Q: What does the starting design look like on its target, cell division cycle protein 16 homolog (isoform X2)?

Target: MFQVTVDKWEPLLNNLGHVCRKLKKYAEALDYHRQALVLIPQNASTYSAIGYIHSLMGNFENAVDYFHTALGLRRDDTFSVTMLGHCIEMYIGDSEAYIGNLK

Starting minibinder: SSSSMSDVELLAVSGGSPEAVAKLQRELMGDLFRILSEMMADPAYSDDEKRKLREQYDEIEGAREALEAGPSPAALERAMDAREDAVAVIDAIL

In silico complex, binder last:
């Protein structure tokens, strides 16, 4: 049986995304991860990977959104929990008045 | 390339039609040729690392040639394995 299933293509696209991220080709990395999401839209790891790329780009609001989506799909994703906290601190650091109001 | 999004969408809708699979395979092999070529040209990588990259480049080329000579079950499996292996080698260097 020779048909390549969605289950084989999705990991290849995500791995290409990881390669591009490490090469600092962030736009291409996002493109590959988005393609993987077309095939398997509920893969929490893919949302986490996209969030991480946004955090590397300094897009902390976008990163928070993607890590939050990843945690909605898999609550015990330790990487996403850790990165979500980091991205919130970075985002709030740019808006320090917000944290001061919580006291 | 970024043009592969429409092919991925077709694959998702069609459930992996032979045409969609073949087109996406060719596009991803092309992307890997480009990435490997860029890394082999980059002086930041050692001669040993470039040797490993060249080996993967040659393996993908062989897999592509086998597919063009005849898309047998073995040739299609070789193409998938070559892409998986190339990505793994690139990732290990990075």
């Amino acid at each position: 049986m020779f048909q390549v299933t969605v289950d084989k293509w999705e990991p290849l696209l995500n791995n290409l995304g990881h390669v591009c991220r490490k090469l600092k080709k962030y736009a291409e990395a996002l493109d590959y991860h988005r393609q993987a999401l077309v095939l398997i839209p509920q893969n929490a790891s893919t949302y986490s990977a996209i969030g991480y790329i946004h955090s590397l780009m300094g897009n902390f609001e976008n990163a928070v959104d993607y890590f939050h989506t990843a945690l909605g799909l898999r609550r015990d994703d330790t990487f996403s929990v850790t990165m979500l906290g980091h991205c919130i601190e970075m985002y709030i650091g740019d808006s320090e008045a917000y944290i001061g109001n919580l006291k | 390339s970024s043009s592969s999004m429409s092919d991925v969408e077709l694959l998702a809708v069609s459930g992996g039609s032979p045409e969609a699979v073949a087109k996406l395979q060719r596009e991803l092999m092309g992307d890997l040729f480009r990435i490997l070529s860029e890394m082999m040209a980059d002086p930041a990588y050692s001669d040993d690392e470039k040797r490993k990259l060249r080996e993967q480049y040659d393996e993908i080329e062989g897999a592509r040639e086998a597919l063009e000579a005849g898309p047998s079950p073995a040739a299609l499996e070789r193409a998938m394995d070559a892409r998986e292996d190339a990505v793994a080698v690139i990732d290990a260097i990075l």

A: Binder helices 2 and 4 cover a hydrophobic strip formed by target Trp9, Leu12, Leu16 and Val19, while helix 1 reaches target Gln35, Val38 and Leu39. All structures and outcomes here are computed predictions, not measurements.

Q: What does M5F/I90Y do? Binder Met5 rests against target Arg34 and Gln35, and binder Ile90 against target Val19.

A: Predicted affinity falls sharply, and the binder cannot be placed reliably. Either ring might crowd the interface.

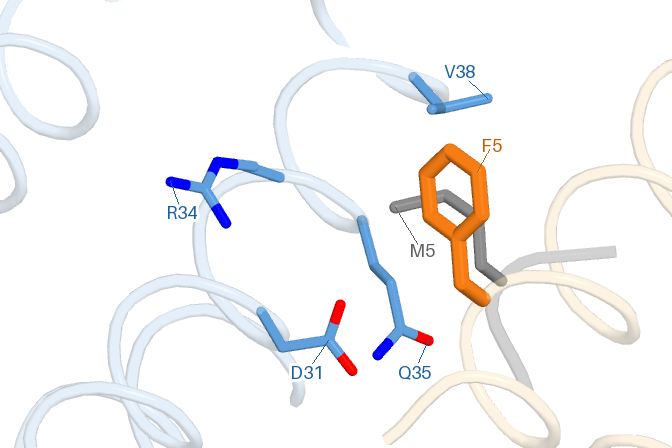
M5F beside target Asp31, Arg34, Gln35 and Val38, with the old side chain gray, the new one orange and the target blue. In every panel, a dashed line is a polar contact in that particular model; the discussion ignores those that don't recur across predictions.

Q: And L24F/E84Q? Binder Leu24 meets target Trp9, and binder Glu84 grazes target Leu12.

A: Predicted affinity rises, making this the working design. Phe24 spans target Trp9 and Leu13, plausibly covering more hydrophobic surface, while Gln84 brushes target Lys8 and Leu12. Either change could contribute.

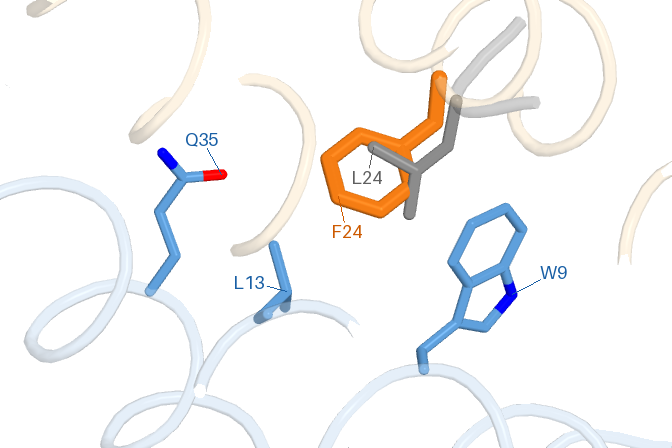
L24F with target Trp9, Leu13 and Gln35.

Q: In A12V/Q84A, binder Ala12 starts against target Phe2, and Gln84 has those light contacts. What happens?

A: The pair is predicted to be damaging. Val12 only skims target Val38 and Leu39, and Ala84 target Leu12. Losing the Phe2 contact may matter.

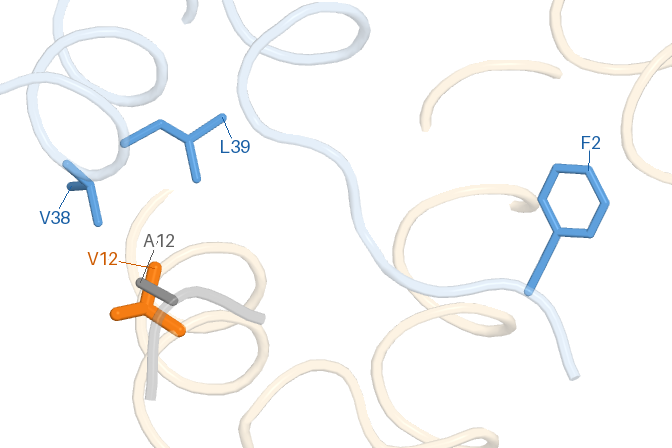
A12V with target Phe2, Val38 and Leu39.

Q: What about D31M/E77K? Binder Asp31 hydrogen-bonds to target Tyr32, while binder Glu77 has no lasting contact.

A: Predicted affinity falls steeply. Met31 lies against Tyr32 without the hydrogen bond, a likely cost, and binder Arg34 loses its salt bridge to target Glu28. Lys77 stays clear of the target.

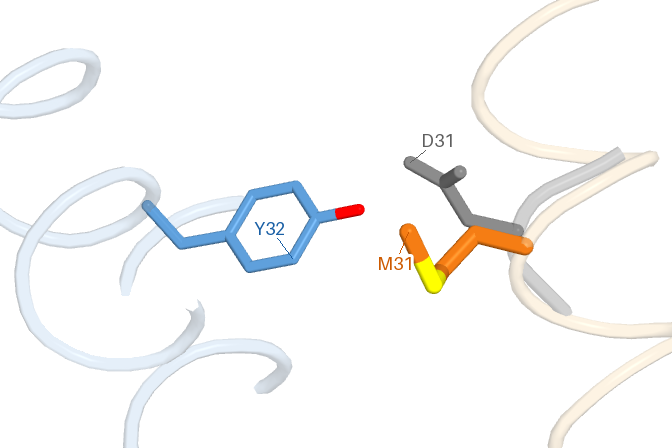
D31M with target Tyr32.

Q: D31S/I35K changes the same aspartate, plus binder Ile35, which grazes target Cys20 and Leu23. How does it fare?

A: It is predicted to be severely damaging, with no dependable binding arrangement. Serine may be too short for Tyr32, and lysine brings charge to a nonpolar patch.

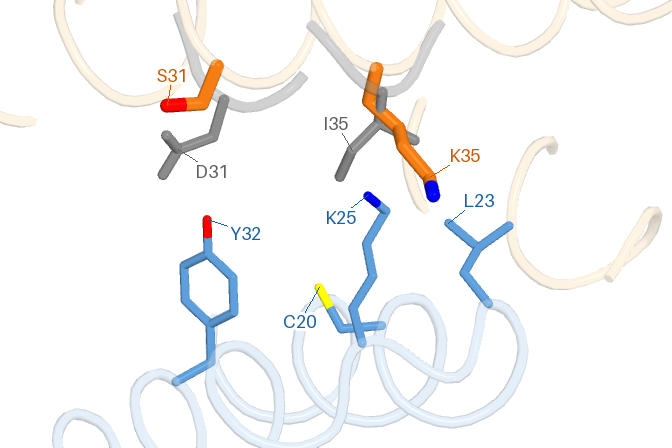
D31S/I35K laid onto the earlier design's pose, with target Cys20, Leu23, Lys25 and Tyr32.

Q: And S1A/D31R? Binder Ser1 brushes target Asp31, while the binder's own Asp31 bonds to target Tyr32.

A: Predicted affinity falls a long way. The binder shifts and Ala1 has no stable contact. Arg31 pairs with target Glu28 but approaches the like-charged target Lys25, apparently a poor trade for the Tyr32 bond.

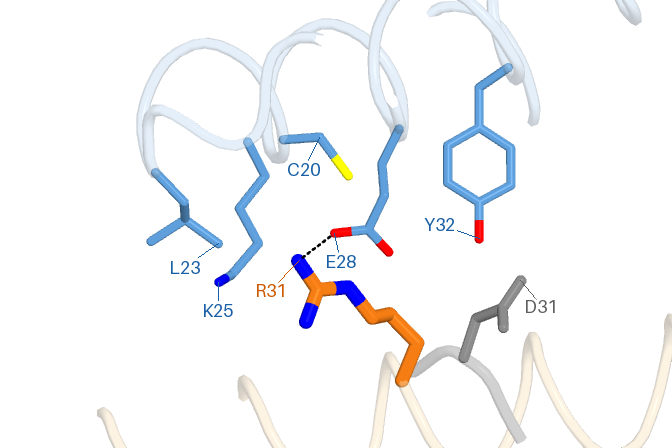
D31R with target Cys20, Leu23, Lys25, Glu28 and Tyr32.

Q: What comes of E38F/M80Y? Binder Glu38 forms a salt bridge with target Lys25, and binder Met80 lies against target Lys8 and Trp9.

A: Predicted affinity falls. Phe38 touches Lys25 but cannot pair with its charge. Tyr80 hydrogen-bonds to the Lys8 backbone yet leaves Trp9. Either loss could explain the result.

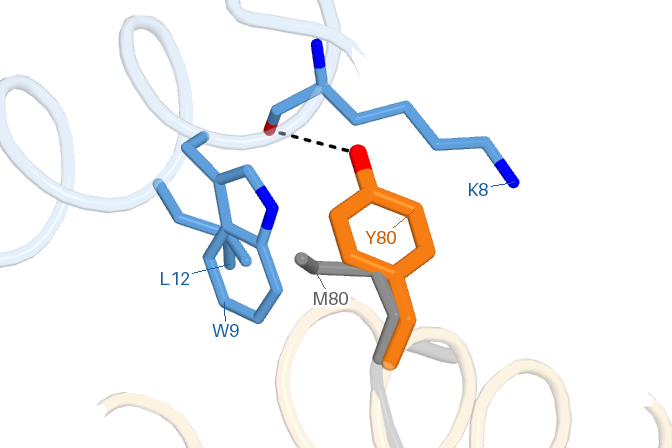
M80Y with target Lys8, Trp9 and Leu12.

Q: How about S1N/R34Q? Binder Ser1 grazes target Asp31, and binder Arg34 pairs with target Glu28, close to target Lys25.

A: This variant is predicted to be damaging. Neither new residue holds a contact, so the lost salt bridge may outweigh any relief from Lys25 repulsion.

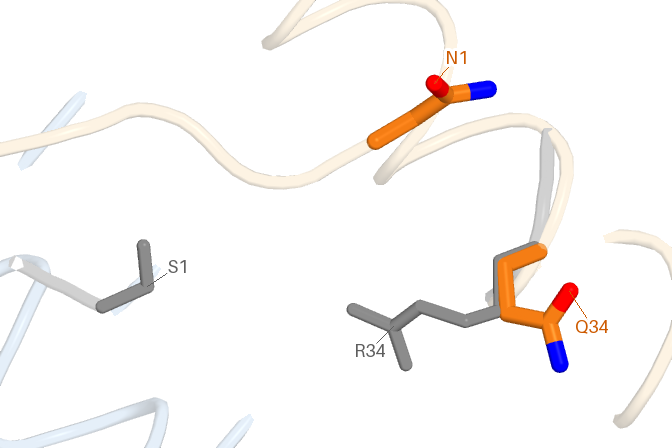
S1N/R34Q, with the old binder laid onto the new pose and no target residue near enough to draw.

Q: And I35F/E38R, where binder Ile35 skims target Cys20 and Leu23, and binder Glu38 pairs with target Lys25?

A: Predicted affinity falls heavily. Phe35 reaches target Leu16, Cys20 and Leu23, but Arg38 puts positive charge beside Lys25. Repulsion probably contributes, though the ring could also be too bulky.

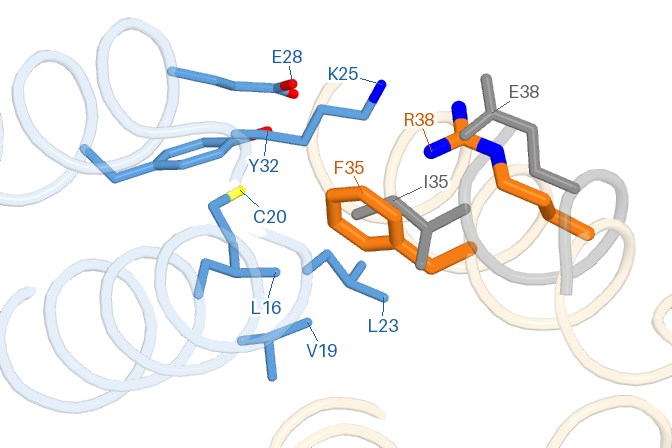
I35F/E38R with target Leu16, Val19, Cys20, Leu23, Lys25, Glu28 and Tyr32.

Q: What does D81A/L94I do? Binder Asp81 brushes target Lys8, and binder Leu94 sits against target Val19, Lys22 and Leu23.

A: It is predicted to be tolerated, with no clear gain, so it is not kept. Ile94 retains leucine's contacts, and the light touch that Ala81 gives up seems dispensable.

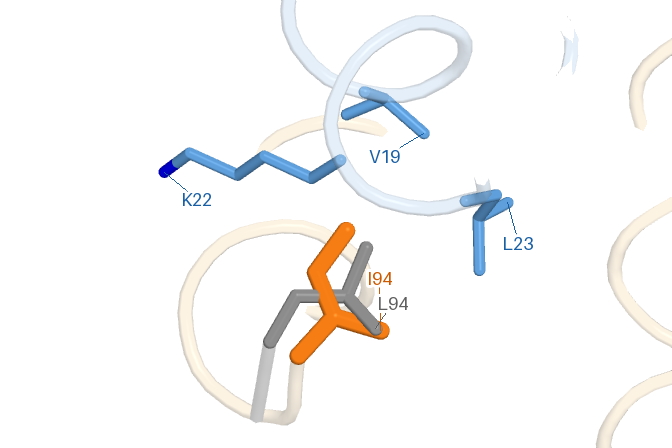
L94I with target Val19, Lys22 and Leu23.

Q: And E9Q/Q25S? Binder Glu9 rests on target Val38, and binder Gln25 on target Trp9.

A: The pair is predicted to be advantageous and joins the working design. Gln9 keeps Val38, while Ser25 only grazes Trp9. A neutral residue may suit the nonpolar valine, but the contacts offer no clear explanation.

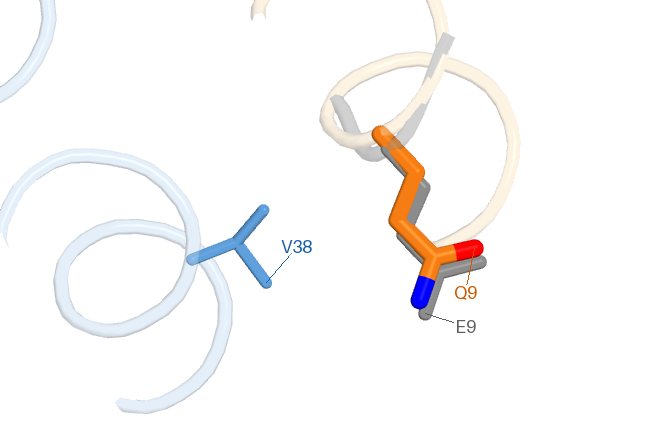
E9Q with target Val38.

Q: What about A12D/S25T? Binder Ala12 now skims target Val38 and Leu39, and binder Ser25 skims target Trp9.

A: Predicted affinity falls sharply. Thr25 still brushes Trp9, but Asp12 finds no partner, the binder shifts, and its Met5 leaves target Arg34 and Gln35. A charge near that hydrophobic patch may dislodge helix 1.

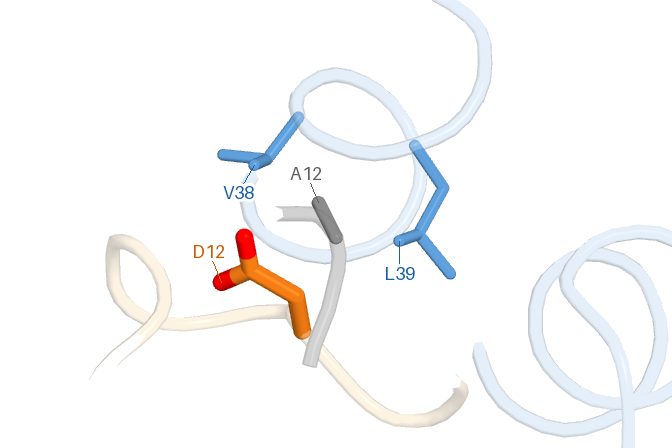
A12D with target Val38 and Leu39.

Q: How does G15V/S25Y fare? Binder Gly15, in a loop, grazes target Met1 and Phe2, and binder Ser25 grazes target Trp9.

A: It is predicted to be very damaging. Tyr25 lies against Trp9, Val15 loses touch with the target, and binder Met5 and Val8 leave target Gln35. The loop may need glycine's flexibility, or tyrosine may displace helix 1.

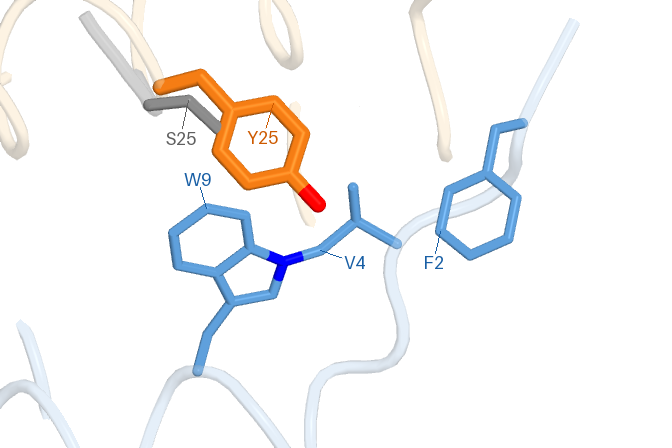
S25Y with target Phe2, Val4 and Trp9.

Q: And D31I/Q84N? Binder Asp31 bonds to target Tyr32, and binder Gln84 brushes target Lys8 and Leu12.

A: Predicted affinity falls steeply. Ile31 touches Tyr32 without a hydrogen bond, and Asn84 grazes only Leu12. Every replacement of binder Asp31 has accompanied a large drop, suggesting that the bond matters, although none came alone.

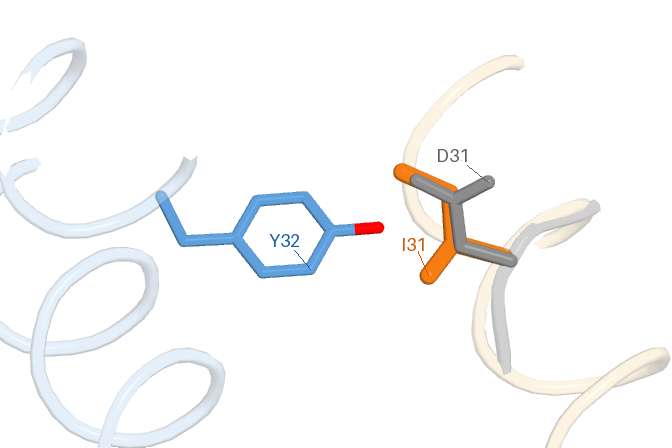
D31I with target Tyr32.

Q: What happens with M5F/R34G? Binder Met5 meets target Arg34 and Gln35, while the binder's Arg34 pairs with target Glu28.

A: Predicted affinity holds about level, and the working design stays. Gly34 makes no contact, and Phe5 forms a backbone hydrogen bond to target Arg34. Binder Val8 loses its contacts, but binder Asp7 gains a salt bridge to that arginine, perhaps compensating. Since Phe5 can be accommodated, I90Y becomes the likelier problem in the first variant.

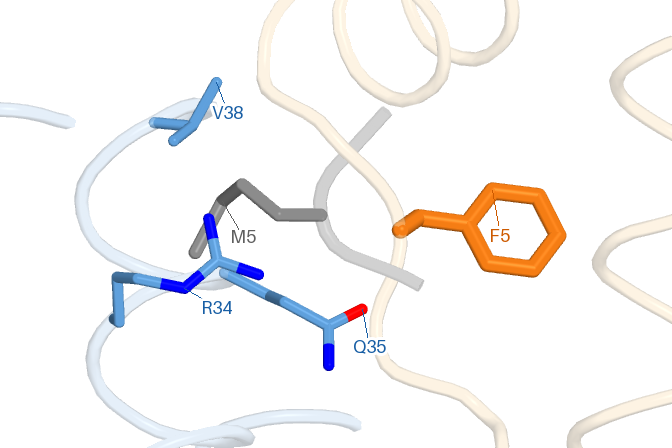
M5F with target Arg34, Gln35 and Val38.

Q: And V8S/L11Y? Binder Val8 nestles against target Gln35, Val38 and Leu39, and binder Leu11 against target Thr5 and Trp9.

A: Predicted affinity falls. Ser8 merely brushes Val38 and Tyr11 has no settled contact, so helix 1 probably loses useful hydrophobic packing.

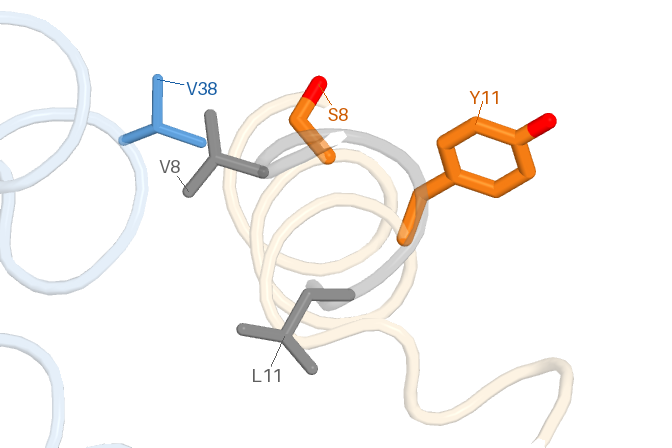
V8S/L11Y, with the old binder laid onto the new pose, beside target Val38.

Q: What about A12V/R83Q? Binder Ala12 skims target Val38 and Leu39, and binder Arg83 lies against target Trp9 and Leu12.

A: Predicted affinity rises, and both changes are kept. Val12 meets target Phe2, Gln83 retains Leu12, and binder Val21 reaches Trp9. Removing arginine may let the helices settle differently. A12V also appeared in a variant predicted to be damaging, so its partner change or the surrounding sequence probably matters.

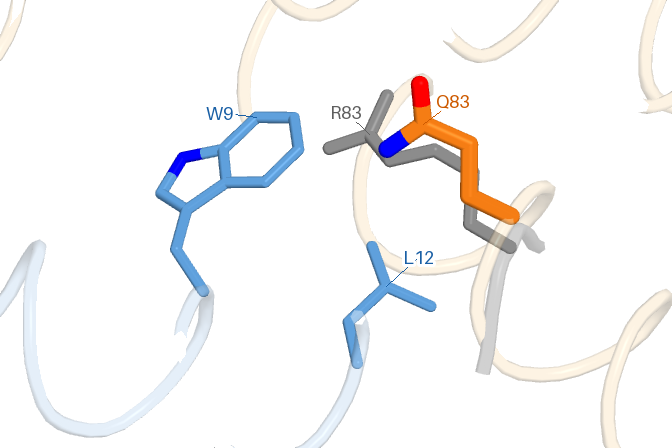
R83Q with target Trp9 and Leu12.

Q: Which design is best overall?

A: This one, carrying E9Q/A12V/L24F/Q25S/R83Q/E84Q. Its predicted affinity is far above the start's, and its interface is modelled with confidence.

Final design: SSSSMSDVQLLVVSGGSPEAVAKFSRELMGDLFRILSEMMADPAYSDDEKRKLREQYDEIEGAREALEAGPSPAALERAMDAQQDAVAVIDAIL

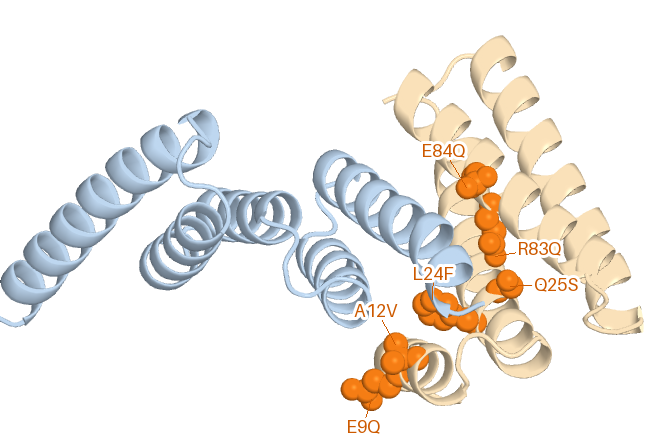
The final complex, with the target pale blue, the binder pale orange and side chains that differ from the start as orange spheres.

Q: What does this target want from a binder?

A: The predictions favor hydrophobic cover around target Trp9, Leu12 and Leu16, from binder Leu11, Val21, Phe24, Leu28, Met80 and Val87. Aliphatic residues at binder positions 90 and 94 suit target Val19, while Met5, Val8 and Val12 seat helix 1. Polar anchors complete the interface: binder Asp31 to target Tyr32, binder Glu38 to target Lys25, and binder Asp91 to target Lys22. The best design also has neutral glutamines at 9, 83 and 84 and a small serine at 25.

With the caution that changes always came in pairs, the predictions argue against replacing binder Asp31, placing positive charge beside target Lys25, putting charge at binder positions 12 or 35, and introducing tyrosine at 11, 25, 80 or 90.